Lab notes on a helical minibinder for an archaeal HTH bat-type domain

The target is the HTH bat-type domain-containing protein from Halobacteria.

Target sequence: MPHLRLKLDAAAAEDWLATLSTELPDALFKVLTTIPAGEGLLGIVEVQHTGREPLDHHFEDASQVNSYEVIHEDDQIVLLQFTSRMTESYDVLLTSGTVPQYPVILQDGWFSAELLGSQDGLSEYLDELSVVGIPYEIVSVTHTHDPGELLTERQWQVLTEAVERGYYETSRRCTLVELAETFDINKSSMSKLLQRAEMRIVKEFVAEATR

Starting binder sequence: SSSENKKKGFIKLAKIISKLIKKAEKYKDKGDIEYIEYMIQAQGLLDVMIRLAEDDPELYKLLIEFLKQ

Computed backbone of the complex, before any changes:
């Protein structure tokens, strides 16, 4: 599944949270959750800052914010929940069917995000960003595989145990026979299971390396 | 009080996690990407709850009660 890493100049597109972050340029915002709530958005954000500047009046002054609540505050972070009008940046995620890796980082008007989706979904996401006028910079496009999608559940279990027992160390700490006994199968069956799992991983690694 | 506000915030996180899991359940049999999205968010918030409960006996008690559900 392809991964798209990008930066969005959301303050230039008048995203209210991004605009707020420009008022606190040294503060690191971590968006931990975003959920559609009615016609708007519910979010939880963690703000890490130096100087310990109060945040609540900034949220009070934002006209798109319907409500906010400080969940937690100490000398290192503030954790806030808010409800707001829907943002264009989140709406583009919904319409393209792409999934951000949380937390999404925000600093000084720029979101830094890593998105998961199909090649078509990510392409549609970028097209829609251009349509709504959100400037962006692509950082990288990579193809990574979820190990569970690459391997069957059985292959994953066996491979994980083999690694844990030191089967793949240069000074092997576990034999094939010992591994087979753990899973209550014969040596030949264990050998075939491992070979199939290894083949899938090697093929994927070579494919990823030649992109 | 500050202690009471911390408890209210903690309970609110627990309610949001429960809502996320409930939303995710709508999609789990369909294999939809929305299931993964809601579960990632729920796990991230649970990690925050664990961090907040560290060295706070009252929050730790609330965390244990939440996990029993």
């Amino acid at each position: 599944m392809p991964h798209l890493r990008l930066k969005l100049d959301a303050a230039a597109a008048e995203d209210w949270l991004a605009t707020l972050s420009t008022e606190l340029p040294d503060a690191l915002f971590k968006v931990l959750t975003t959920i559609p709530a009615g016609e708007g958005l519910l979010g939880i954000v963690e703000v890490q800052h130096t100087g310990r500047e109060p945040l609540d009046h900034h949220f009070e002054d934002a006209s798109q914010v319907n409500s906010y609540e400080v969940i937690h505050e100490d000398d290192q972070i503030v954790l806030l929940q808010f409800t707001s009008r829907m943002t264009e940046s989140y709406d583009v995620l919904l319409t393209s069917g792409t999934v951000p890796q949380y937390p999404v980082i925000l600093q000084d008007g720029w979101f830094s995000a890593e998105l998961l989706g199909s090649q078509d979904g990510l392409s549609e996401y970028l097209d829609e960003l251009s349509v709504v006028g959100i400037p962006y910079e692509i950082v990288s496009v990579t193809h990574t595989h979820d190990p569970g999608e690459l391997l069957t559940e059985r292959q994953w279990q066996v491979l994980t145990e083999a690694v844990e027992r030191g089967y793949y160390e240069t000074s092997r700490r576990c034999t094939l026979v010992e591994l087979a006994e753990t899973f209550d199968i014969n040596k030949s069956s264990m050998s075939k299971l491992l070979q199939r799992a290894e083949m899938r991983i090697v093929k994927e690694f070579v494919a990823e390396a030649t992109r | 009080s500050s202690s009471e506000n911390k408890k209210k915030g903690f309970i609110k996180l627990a309610k949001i996690i429960s809502k996320l899991i409930k939303k995710a359940e709508k999609y789990k049999d369909k294999g939809d990407i929305e299931y993964i999205e809601y579960m990632i968010q729920a796990q991230g918030l649970l990690d925050v709850m664990i961090r907040l409960a560290e060295d706070d006996p009252e929050l730790y008690k609330l965390l244990i009660e939440f996990l029993k559900q």

Every structure and binding effect in these notes is a computed estimate, not a measurement, and would need an experiment to confirm it.

The first step is Y38F, a substitution in helix 2 of the binder. In the starting design Tyr38 makes only slight contact with the target's Pro36. Computationally, the binder carrying Y38F binds comparably to the starting design, which stays the best design so far. Phe38 has no lasting contact with the target. The substitution removes only a hydroxyl, and that hydroxyl was probably doing little for the interface.

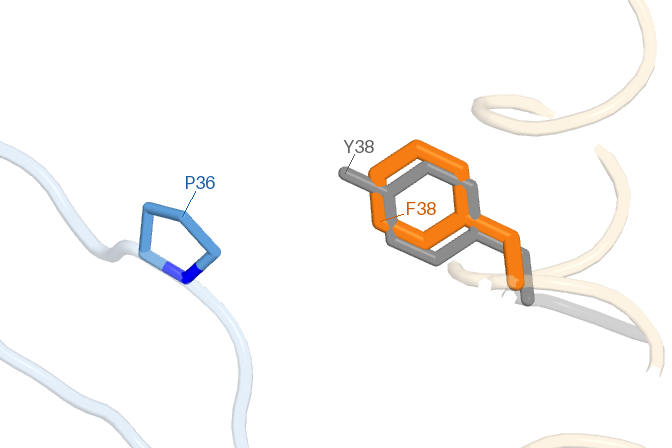
Y38F in close-up, with the old side chain in gray, the new one in orange and the target's Pro36 in blue. Throughout, dashed lines are the polar contacts of just the one model drawn; some don't hold up in repeat predictions, and the text doesn't count them.

The next step joins two substitutions, K12F/Q41V. Lys12, in helix 1, forms a salt bridge with the target's Glu69. Gln41, in helix 2, hydrogen-bonds to Thr33 and to the backbone of Thr34, and also packs against Thr33 and Tyr102. On the computed evidence I'd call K12F/Q41V a loser for binding the target, and the starting design is kept. The model settles on no reliable placement for this variant, so its new contacts can't be read. Both substitutions swap a polar side chain for a nonpolar one, which would give up the salt bridge and the side-chain hydrogen bonds. The pair doesn't show which loss matters more.

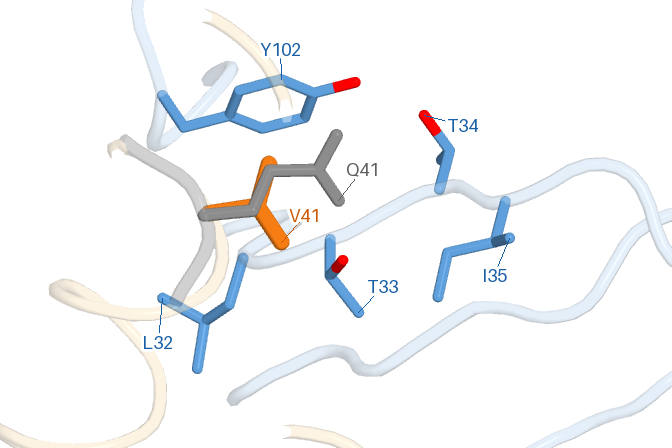
Q41V, with the variant laid onto the earlier design's pose, near the target's Leu32, Thr33, Thr34, Ile35 and Tyr102.

L45N/L52T changes two leucines of helix 2. Leu45 packs against the target's Leu32 and Ile44, and Leu52 against His72. Once L45N/L52T is introduced, the binder becomes a weaker binder by prediction, and the starting design remains the best so far. Again the variant has no dependable pose. A likely reason is that polar side chains are a poor match for the greasy surface of Leu32 and Ile44, though the two substitutions can't be separated here.

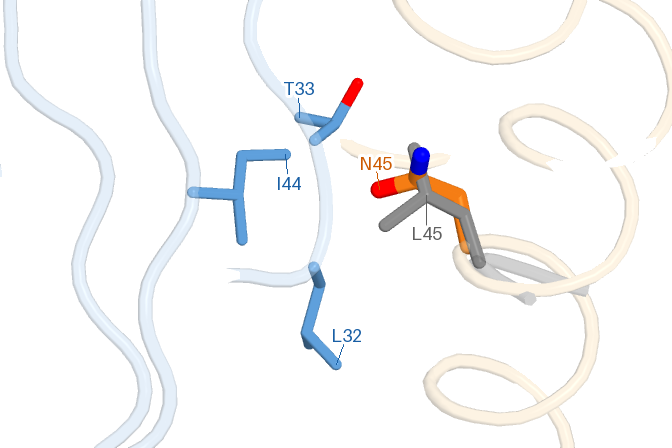
L45N, with the variant laid onto the earlier design's pose, near the target's Leu32, Thr33 and Ile44.

I33Y sits near the start of helix 2, where Ile33 packs against the target's Val99. Re: I33Y on this binder, the prediction is that it binds the target just like the best design so far, which is unchanged. Tyr33 still packs against Val99. The pose shifts a little, bringing the binder's Leu20 onto Thr33 and its Glu37 onto Pro100. The tyrosine ring can probably cover Val99 about as well as isoleucine does.

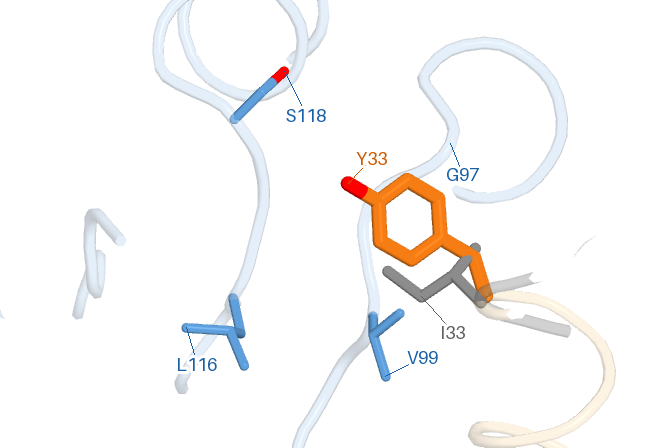
I33Y in close-up, with the target's Gly97, Val99, Leu116 and Ser118 drawn.

L13A trims a side chain in helix 1. Leu13 packs against the target's Ile71 and Leu79. Here's the takeaway for L13A: predicted binding holds steady, and the starting design stays in place. Ala13 is too short to keep a steady contact, and the binder resettles. Leu45 now reaches Ile35, Val48 reaches Ile44 and Leu52 reaches Ile71, while Lys12 loses its salt bridge with Glu69, Ile16 leaves Ile44 and Leu20 leaves Ile35. The new nonpolar contacts may make up for the lost ones.

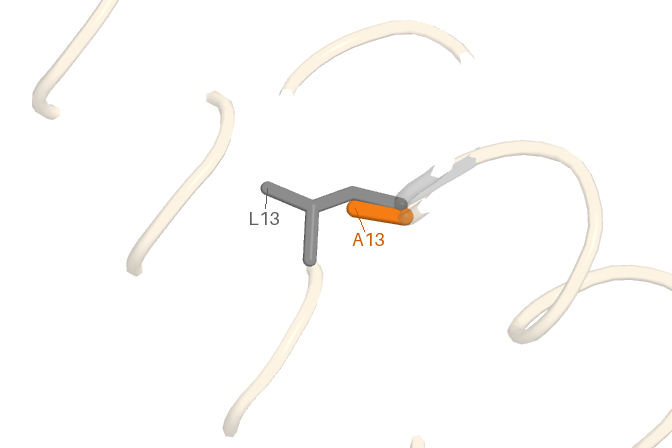
L13A, with the old binder laid onto the new pose and no target residue close enough to be drawn.

I16H comes one turn further along helix 1, where Ile16 packs against the target's Ile44. Computationally, the binder carrying I16H binds unfavorably compared with the best design so far, so the starting design is kept. No trustworthy pose emerges for His16. Histidine is more polar than isoleucine, which probably suits a nonpolar neighbor like Ile44 less well.

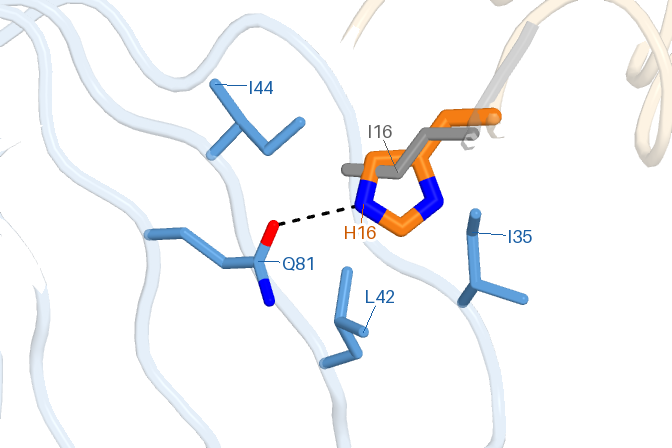
I16H in close-up, with the target's Ile35, Leu42, Ile44 and Gln81 drawn.

L20M is also in helix 1. Leu20 packs against the target's Ile35. I'd call L20M neutral for binding the target, as far as the prediction goes, and it is not carried forward. The pose shifts, and Met20 packs against Thr33 instead of Ile35. Leucine and methionine are both nonpolar and similar in size, which may be why the exchange costs nothing.

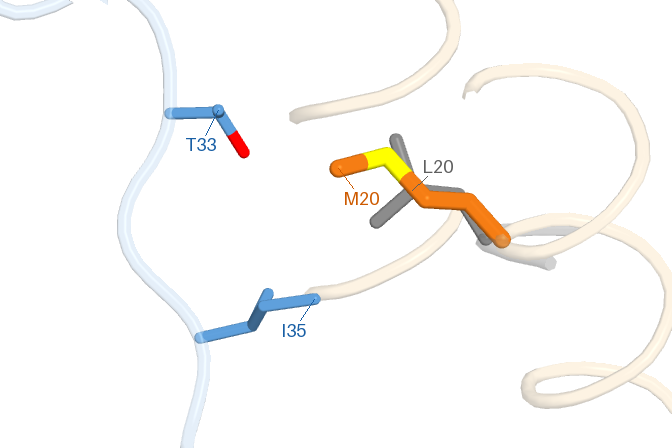
L20M in close-up, with the target's Thr33 and Ile35 drawn.

G44A is in the middle of helix 2. Gly44, having no side chain, makes no steady contact with the target. Once G44A is introduced, the binder becomes a much tighter binder by prediction, and this variant is now the best design so far. Ala44 packs against Tyr102 as the pose shifts, Gln41 gains a hydrogen bond to Tyr102, and Ile36 packs against Val206. The added methyl likely gives the target's aromatic ring something nonpolar to rest on, although these few contacts may not account for the whole of so large a gain.

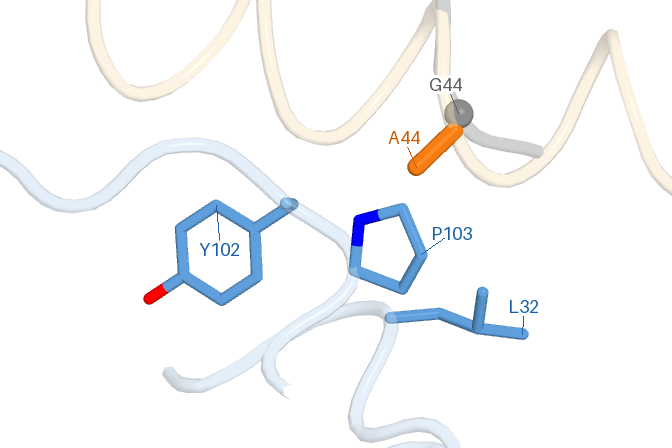
G44A, with the old binder laid onto the new pose, near the target's Leu32, Tyr102 and Pro103.

I40S, one helical turn earlier, is made on the G44A design. Ile40 packs against the target's Tyr102 and Lys203. Re: I40S on this binder, it is predicted to bind the target more tightly, and it becomes the best design so far. Ser40 still packs against Tyr102 and hydrogen-bonds to that residue's backbone. Elsewhere, Ile33 reaches Met1, Ala44 reaches Leu32, and Ile36 trades Val206 for Leu116, while Gln41 gives up its hydrogen bond to Tyr102. Serine's small polar side chain can bond with the target's backbone where isoleucine's cannot, which probably helps.

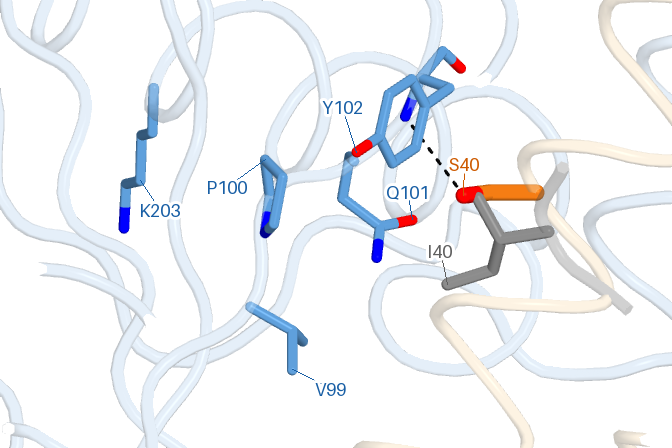
I40S in close-up, with the target's Val99, Pro100, Gln101, Tyr102 and Lys203 drawn.

L45Y returns to the leucine that packs against the target's Leu32 and Ile44. Here's the takeaway for L45Y: predicted binding deteriorates, and by a large margin, so the I40S design is kept. The model finds no dependable pose for Tyr45. The ring is bulkier than leucine and carries a polar hydroxyl, and either could be hard to fit between these nonpolar neighbors.

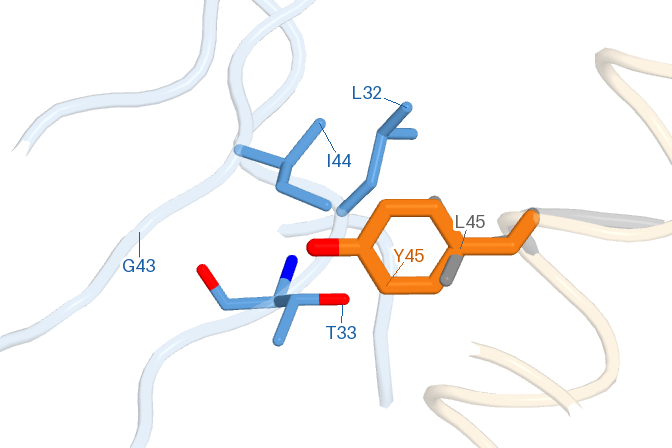
L45Y, with the variant laid onto the earlier design's pose, near the target's Leu32, Thr33, Gly43 and Ile44.

L13V/Q41E pairs a substitution in helix 1 with one in helix 2. Leu13 packs against the target's Ile71 and Leu79, and Gln41 against Thr33 and Tyr102. Computationally, the binder carrying L13V/Q41E binds far less favorably than the best design so far, which stands. Neither new side chain has a reliable placement. Q41E puts a negative charge where a neutral amide was, a plausible source of trouble, but the pair can't assign the blame.

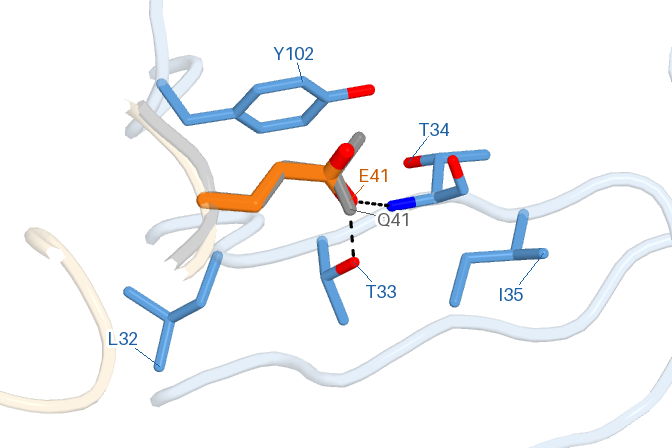
Q41E in close-up, with the target's Leu32, Thr33, Thr34, Ile35 and Tyr102 drawn.

G31V/A44Y changes the loop before helix 2 and the alanine within it. Gly31 just grazes the target's Met1, while Ala44 packs against Leu32 and Tyr102. I'd call G31V/A44Y a clear loser for binding the target, on the computed evidence, and it is set aside. Val31 touches nothing steadily, and Tyr44 packs against Leu32 and Pro103. Lys23 gains Ile35, but Ser40 loses its hydrogen bond to the backbone of Tyr102, Ile36 loses Leu116 and Val48 loses Leu32. The bulk of Tyr44 may be what disturbs these neighbors, though G31V could contribute.

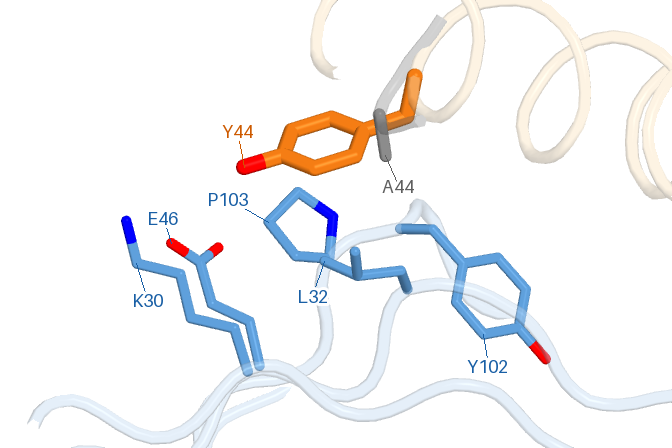
A44Y in close-up, with the target's Lys30, Leu32, Glu46, Tyr102 and Pro103 drawn.

I16F/E37N combines a helix 1 substitution with one in helix 2. Ile16 packs against the target's Ile44, and Glu37 against Val99 and Tyr102. Once I16F/E37N is introduced, the binder becomes a tighter binder by prediction, and the pair is carried forward as the best design so far. Phe16 packs against Thr33, Ile35, Leu42 and Ile44, while Asn37 keeps only Val99. Ile33 also gains Leu116, and Gln41 a hydrogen bond to Thr33. The larger nonpolar surface of phenylalanine is a likely contributor, but the two substitutions are not tested apart.

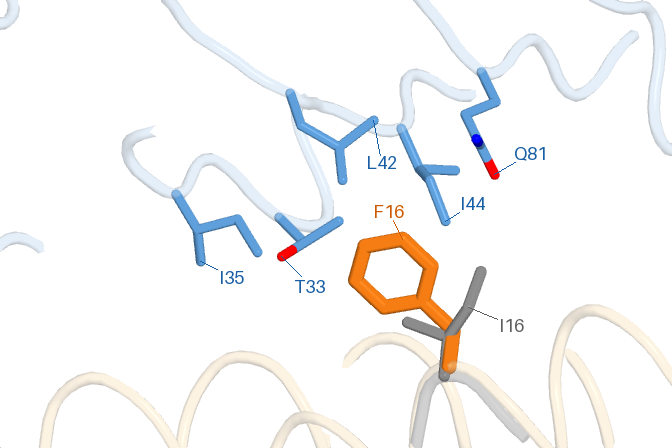
I16F in close-up, with the target's Thr33, Ile35, Leu42, Ile44 and Gln81 drawn.

K12R exchanges one positive side chain for another. Lys12 packs against the target's Glu69 and Ile71 and holds a salt bridge with Glu69. Re: K12R on this binder, it is predicted to bind the target just like the best design so far, which is unchanged. Arg12 keeps all of these contacts and adds a hydrogen bond to Gln81. The charge that pairs with Glu69 is preserved, which probably explains the steadiness; the extra bond brings no visible gain.

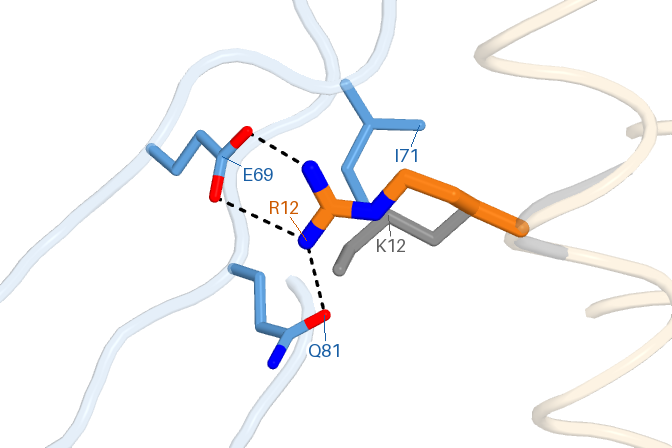
K12R in close-up, with the target's Glu69, Ile71 and Gln81 drawn.

I33V shortens the residue that packs against the target's Val99 and Leu116. Here's the takeaway for I33V: predicted binding holds steady, and the best design so far keeps its isoleucine. Val33 stays on Val99 and exchanges Leu116 for Met1. One nonpolar contact replaces another, which fits the small effect.

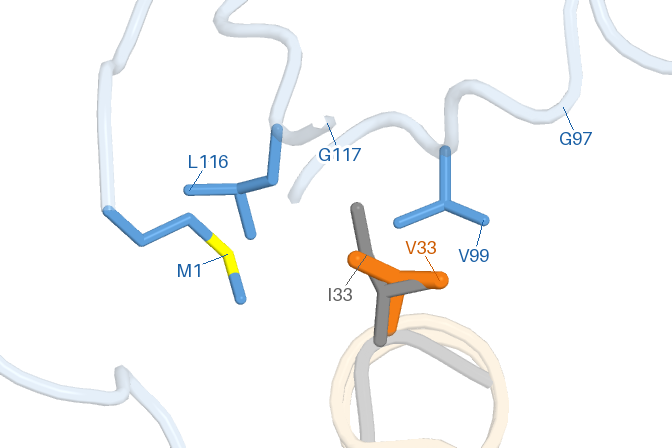
I33V, with the old binder laid onto the new pose, near the target's Met1, Gly97, Val99, Leu116 and Gly117.

F66Y is in helix 3, where Phe66 has no steady contact with the target. Computationally, the binder carrying F66Y binds comparably to the best design so far, and it is not adopted. Tyr66 has no steady contact either, so a hydroxyl added here probably has little to act on.

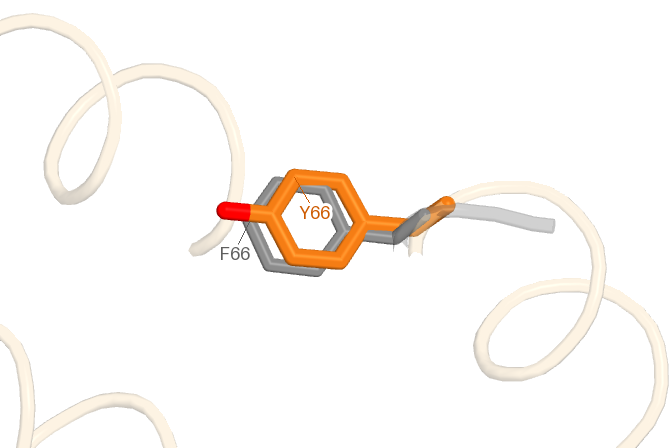
F66Y in close-up, with no target residue close enough to be drawn.

The overall best is therefore the design carrying G44A, I40S and I16F/E37N, predicted to bind far better than the starting design.

Final binder sequence: SSSENKKKGFIKLAKFISKLIKKAEKYKDKGDIEYINYMSQAQALLDVMIRLAEDDPELYKLLIEFLKQ

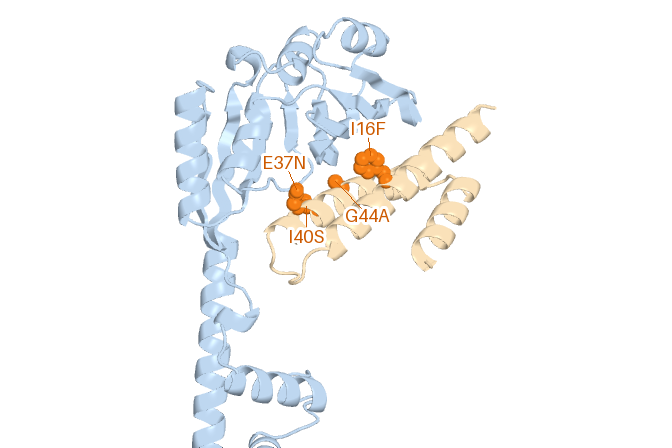
The whole final complex, with the target in pale blue, the binder in pale orange and the side chains that differ from the start as orange spheres.

What the predictions favor for this target is a pair of helices with a nonpolar core and a few well-placed polar contacts. At position 16, facing Ile35, Leu42 and Ile44, they favor a large nonpolar side chain: phenylalanine does well, albeit alongside E37N, and histidine does poorly. Position 45, against Leu32 and Ile44, should stay leucine. Tyrosine fails there alone, and asparagine fails in company with L52T. Position 44 wants something small, with alanine well ahead of glycine; tyrosine fares badly, though only tested with G31V. Position 40 favors serine, which can hydrogen-bond to the backbone of Tyr102.

Position 12 wants a positive charge for Glu69, and lysine and arginine serve equally. Keeping Gln41 looks prudent for its bonds to Thr33 and Thr34, since valine and glutamate both appear in losing pairs, but neither is tested alone. Positions 20 and 33 are forgiving: leucine or methionine at the first, and isoleucine, valine or tyrosine at the second. Leu13 tolerates alanine in the starting design, so its contacts seem replaceable there. Arg51, which pairs with Glu46, is never varied, so keeping it is only a sensible default. Above all, the predictions advise against putting polar groups or excess bulk against the Leu32 and Ile44 patch.